# Side-chain replacements in a nanobody against an Agromyces methyltransferase-like protein

The surface covered by this nanobody was largely helical, a patch of small and medium hydrophobic side chains flanked by acidic ones. It belongs to the methylated-DNA-[protein]-cysteine S-methyltransferase DNA binding domain-containing protein from Agromyces. None of these binders was made or assayed, so all structures and binding effects are predictions.

Target sequence: MPQQHAEGFVEAVLVVVADIPPGQVATYGDVAALLGSRGARAVGQVMARSGGDVPWWRVVRAGGRPPAGHAERARQHYLDEGTPLRPASDDDGYRIDLAACRWRA

Starting nanobody: EVQLVESGGGLVKPGGSLRLSCAASGFTFSTYYMAWFRQAPGKEREFVSAISRGGYTSYARSVKGRFTISRDNAKNSLYLQMNSLRAEDTAVYYCAATLRIGFYREEEYYRYWGQGTLVTVSS

Predicted structure:
């Protein structure tokens, strides 16, 4: 889809994210690839500006890092949904185990 | 065989309301993206509203605030509540369905279509 209006891309991202099942996650790059256009950064911008009403915690950074600046808020969602986590020694404190729960759309 | 059957169209005065229904069969309804499109006489078919399998809703700017899309997965049914109807809402309304992930405002994205129900808004 070579020509997309910005509003069309925003809605497409939000639809994809809304469809990620509980207990599964996608990376920002996974979402971009499903839409066949713009890269992970553009998806991140949509999530930052417009993602509040969708399961934003199910979109994660490369390596299974939780959404930047929201690791604590996201953790409760992962526990509630049974999302497999691994301990980590960095500021986030944990990683999502992508091998166990990466969404295959 | 996949079927989408619209109902609830009719004649209504400006300012009135109608509720459209779309009964679906022949596929697992809960896994499909569903939409309403409409085609006024002499015009191209246009997007009205969509609802994802997870319940995310979208509306054309011309109907936002007046129309409400909903789905009932237990009844395999899609609905469109149309309030504050105007003459420019006069059209044949179509139910559509797809499994494709992506750009649900584009009619080419939808694989299955109903035959339509006529809505006429006239004094």

Numbering runs sequentially along each chain and follows no antibody scheme. Each mutant was compared with the parent sequence, meaning the best design up to that point. All replacements were in the binder's three recognition loops, CDR1 to CDR3.

## G54I and E106W

The backbone of G54 in CDR2 hydrogen-bonded to target D19, while E106 in CDR3 had no lasting contact. Our calculations indicated that the pair disfavored complex formation. No reliable binding geometry emerged, leaving the cause open.

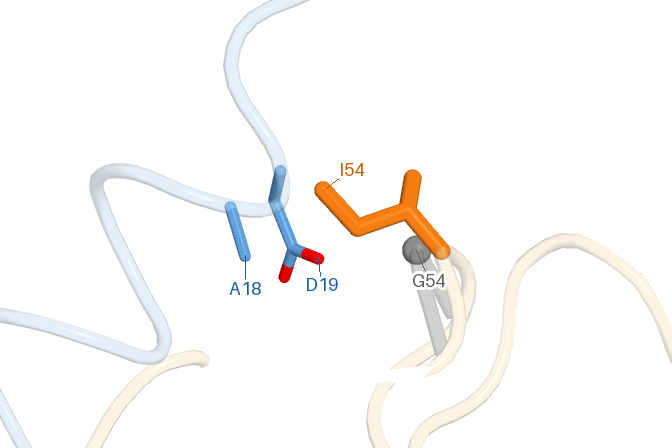
G54I beside target A18 and D19, with the old residue gray, the new one orange and the target blue. Each close-up shows one of several predicted models, with close polar atoms joined by dashes; the text counts only contacts that most of the models share.

## R53Y, Y56F and Y104R

In CDR2, R53 formed a salt bridge with target D19, and Y56 lay against target L14, V15, A18 and V54. In CDR3, Y104 touched target E11 and V15. This mutant's predicted hold on the target was weaker. Its placement was uncertain, but losing a salt bridge and putting charge beside a valine may both have hurt.

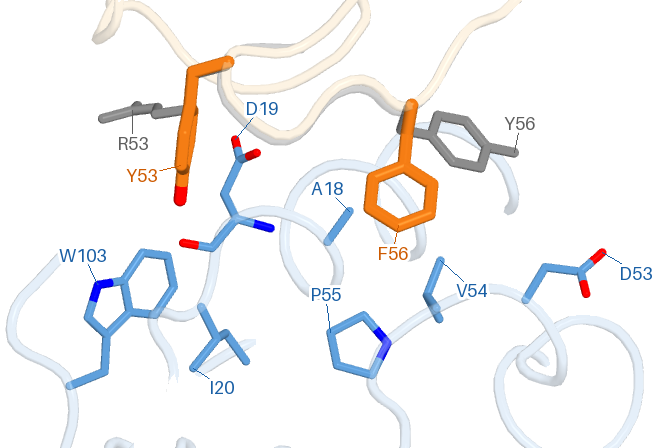
Y56F and R53Y near target A18, D19 and V54.

## G102D, F103S and E108M

Within CDR3, G102 grazed target A12 and L35, F103 rested on target Q4, G8 and A12, and E108 had no regular partner. The expected effect on affinity was detrimental. New contacts could not be assigned, though aspartate and serine seem poor matches for this nonpolar patch.

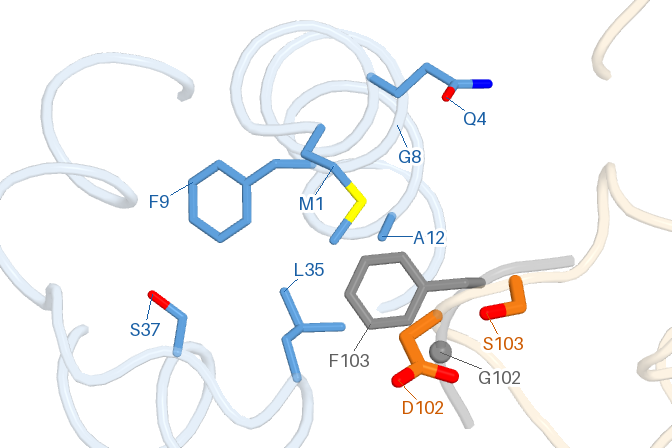
F103S and G102D near target G8, A12 and L35.

## Y33D and G102S

Y33 in CDR1 touched target V15 and hydrogen-bonded to target D19, while G102 skimmed target A12 and L35. The modelled interface after these replacements was plausibly less stable. The geometry was unresolved, but an aspartate facing target D19 could have been repelled.

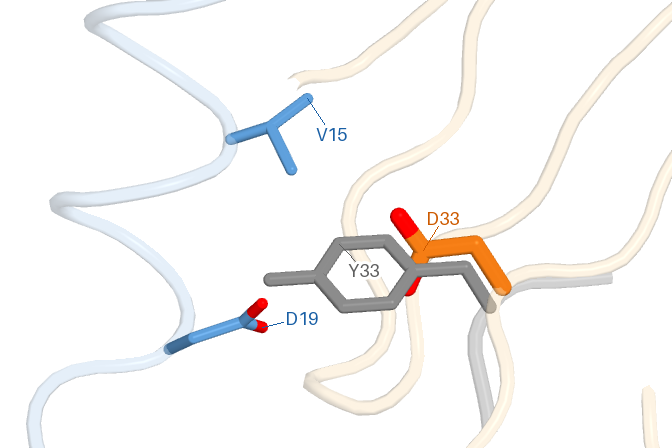
Y33D with target V15 and D19.

## F103Y

The ring of F103 contacted target Q4, G8 and A12. When tyrosine was introduced, the predicted complex was about as tight, and the parent sequence was kept. Y103 touched target P2, Q3 and A12 and hydrogen-bonded to target S37, apparently trading one set of contacts for a comparable one.

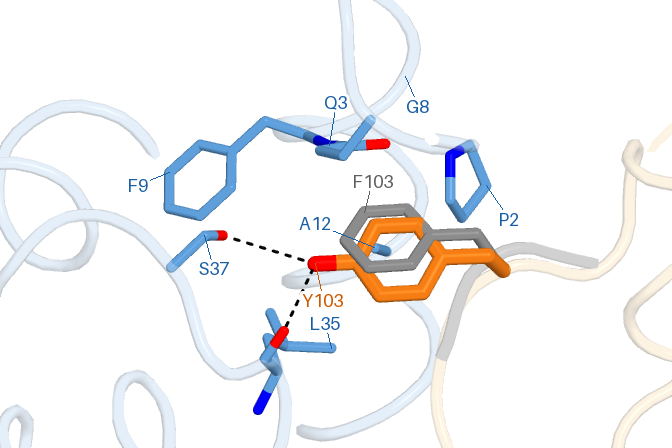
F103Y among target P2, Q3, A12 and S37.

## G54F and R105H

G54 offered its backbone to target D19, and R105 in CDR3 made a salt bridge with target E11. The calculations indicated that these replacements disfavored binding. They gave no dependable structure, but histidine, shorter and mostly neutral, would probably replace that bridge poorly.

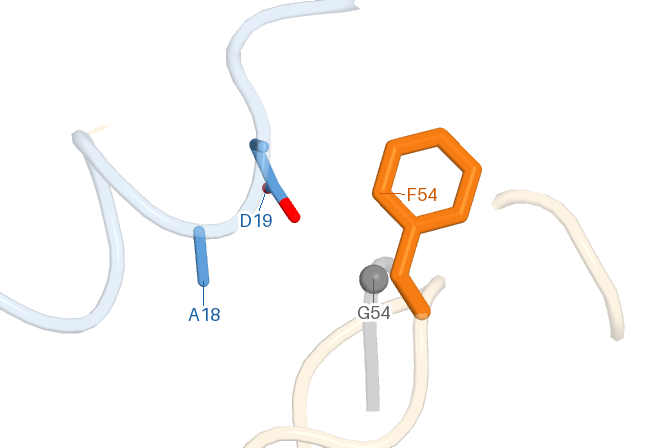
G54F beside target A18 and D19.

## Y33K, G54F and F103Y

Y33 and G54 both hydrogen-bonded to target D19, and F103 met target Q4, G8 and A12. The mutant's computed grip was weaker, and its position was unclear. Since F103Y alone had been neutral, the other replacements were the likelier cause.

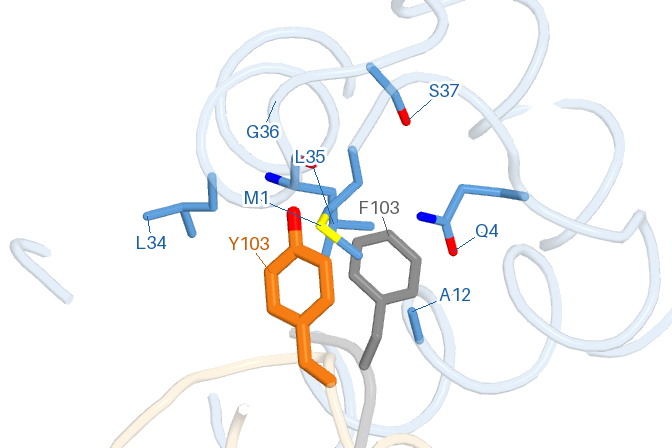
F103Y near target Q4, A12, L35 and S37.

## Y104L

Y104 leaned on target E11 and V15. The predicted effect of leucine on affinity was beneficial, and this mutant became the parent sequence. L104 kept only the V15 contact, while binder Y56 gained target E11 and binder F103 lost target G8. A compact aliphatic side chain may fit the valine better and leave more room around the glutamate.

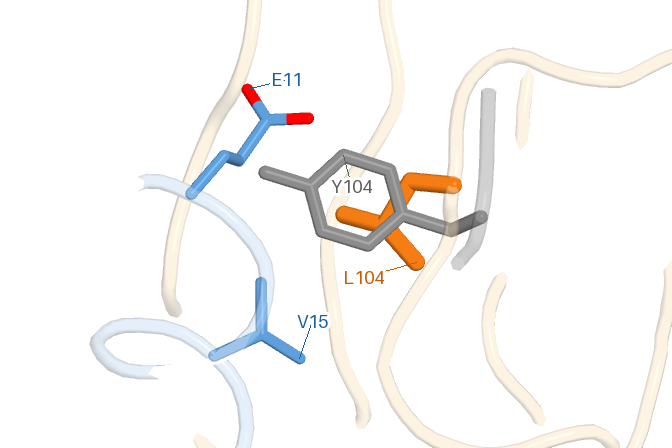
Y104L with target E11 and V15.

## S52I, Y56N and F103I

S52 in CDR2 lightly touched target V15 and D19, Y56 covered target E11, L14, V15, A18 and V54, and F103 now met target A12 and L35. The modelled interface was plausibly far less stable. No trustworthy arrangement was found, but removing both rings probably sacrificed hydrophobic packing.

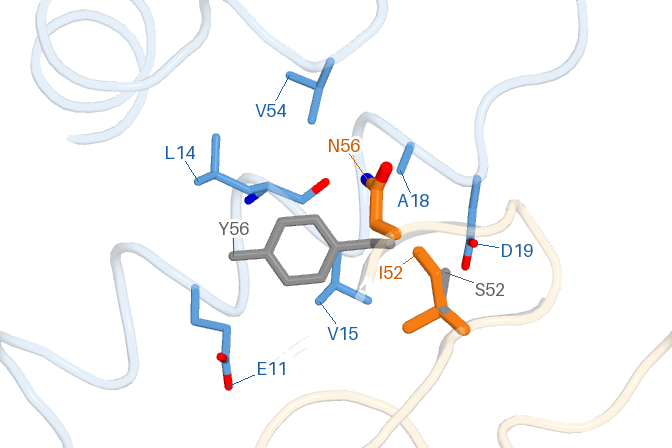
Y56N and S52I near target L14, V15, A18 and D19.

## R105Y

R105 paired its positive charge with target E11. With tyrosine there, the complex was predicted to be much weaker. Although the new contacts were uncertain, this lone replacement suggests that the salt bridge mattered considerably.

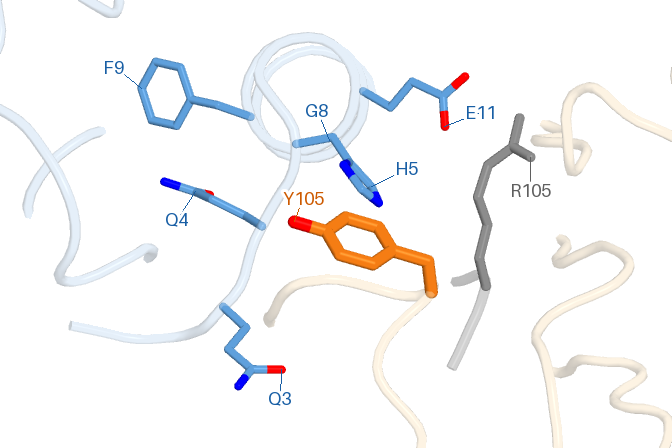
R105Y near target Q4, G8 and E11.

## R53N and S58Q

In CDR2, R53 bridged to target D19 and S58 hydrogen-bonded to target E11. Our calculations indicated that the pair strongly disfavored complex formation. The binder could not be placed reliably. Lost charge pairing is a reasonable explanation, though S58Q may have contributed.

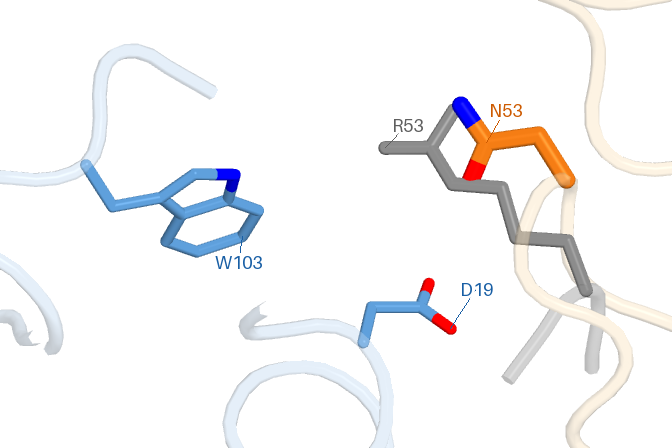
R53N with target D19 and W103.

## G54N, S58H and G102I

G54 and S58 hydrogen-bonded to target D19 and E11, respectively, and G102 brushed target E11, A12, V15 and L35. This mutant's expected hold was far weaker. With no settled geometry, the contacts did not explain why.

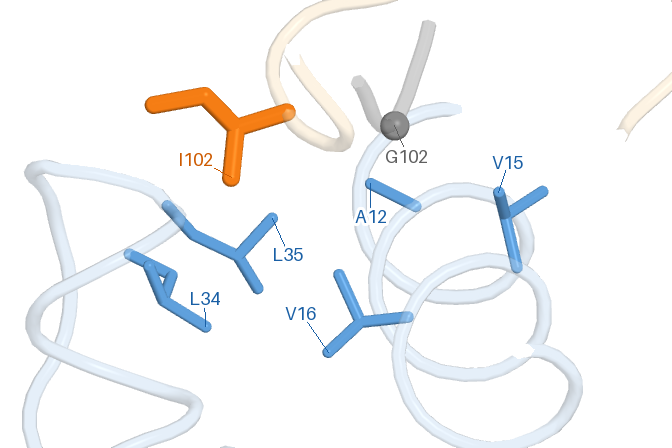
G102I among target A12, V15, V16 and L35.

## G54R and G102Y

G54 reached target D19 through its backbone, while G102 made only glancing contact around target V15 and L35. The computed effect on affinity was beneficial, and both replacements joined Y104L in the parent sequence.

R54 lay against target D19 and P21, and Y102 covered target V15, V16 and L35. Binder F103 regained target G8, while binder Y33 lost its packing against target V15 and D19. Positive charge near the aspartate, added hydrophobic burial, or both could account for the gain.

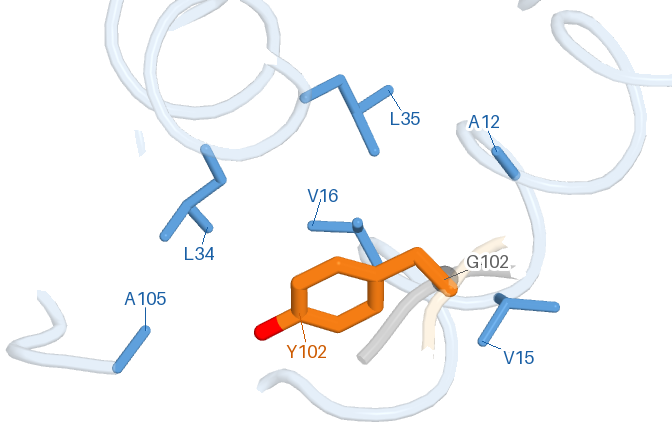
G102Y among target V15, V16 and L35.

## R54W and Y102F

R54 contacted target D19 and P21, and Y102 sat over target V15, V16 and L35. Afterward, the interface was plausibly much less stable in the model, with no clear binding mode. Exchanging charge for a bulky ring near target D19 was the more drastic change, but the lost hydroxyl could also have mattered.

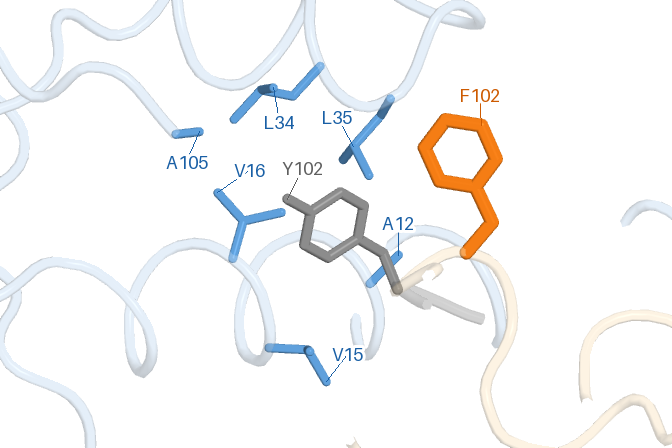
Y102F near target V15, V16 and L35.

## S58R, Y102G and F103Y

S58 hydrogen-bonded to target E11, Y102 touched target V15, V16 and L35, and F103 touched target G8, A12 and L35. When these replacements were introduced, the predicted complex was tighter, and all were carried forward.

The binder shifted. Its R58 formed a salt bridge with target E11, its Y103 settled against target G8, F9, A12 and L35, and its restored G102 made only faint contact. Binder Y33, I101 and R105 gained packing on target D19, V16 and E11, respectively, while binder Y56 lost target E11. The new bridge may have helped, and glycine may have let CDR3 reseat, but neither effect was isolated.

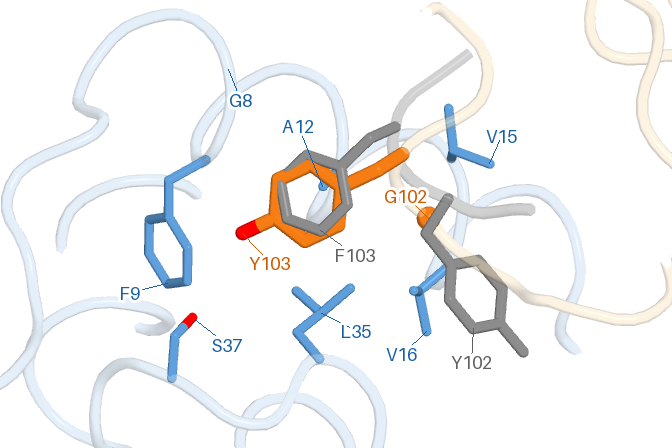
F103Y and Y102G near target G8, F9, A12 and L35.

## Y33N and R54L

Y33 packed against and hydrogen-bonded to target D19. R54 touched target D19 and P21, close to the like charge of the target's own R58. Our calculations indicated that the replacements strongly disfavored binding, so they were dropped. The binder sat differently, its N33 scarcely reaching target E11 and its L54 touching target E7 and E11, with a backbone hydrogen bond to the latter. Removing two partners of target D19 probably released that anchor.

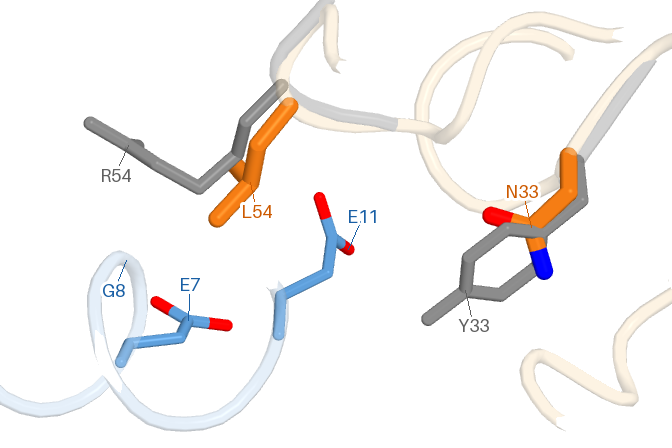
R54L and Y33N with target E7, G8 and E11.

## What the predictions favor

The best design carried G54R, S58R, F103Y and Y104L. It was predicted to bind far better than the start, with a confidently modelled interface.

Its sequence: EVQLVESGGGLVKPGGSLRLSCAASGFTFSTYYMAWFRQAPGKEREFVSAISRRGYTRYARSVKGRFTISRDNAKNSLYLQMNSLRAEDTAVYYCAATLRIGYLREEEYYRYWGQGTLVTVSS

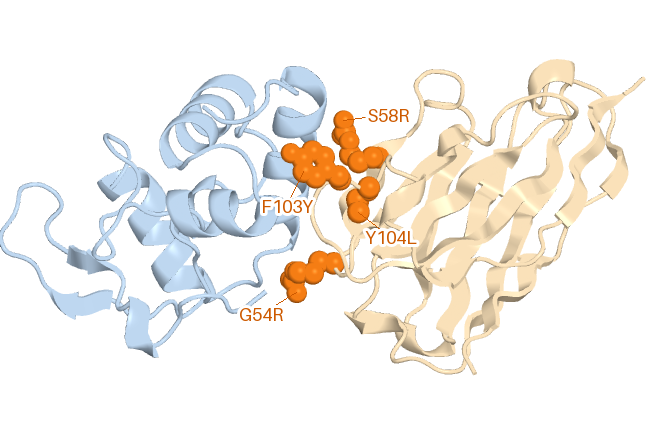
The whole final complex, with the target pale blue, the binder pale orange and side chains differing from the start as orange spheres.

The predictions favor a binder with a hydrophobic center and positive charge on either side. Binder R53, R54 and Y33 gathered at target D19, while binder R58 and R105 paired with target E11. Between them, the models favor an aromatic ring at binder position 56 and leucine at 104, both against target V15. Binder I101 added nonpolar contact with target V16 and W103. Position 103 accepted phenylalanine or tyrosine beside target A12, and 102 accommodated glycine or tyrosine in different settings.

The predictions argue against removing the arginines, swapping the rings at 33, 56 or 103 for small polar groups, or placing acid near target D19. Hydrophobic residues at 54 appeared only in mutants predicted to bind worse, though always alongside other replacements. The clearest preferences were for L104 and R105, each supported by a replacement made alone.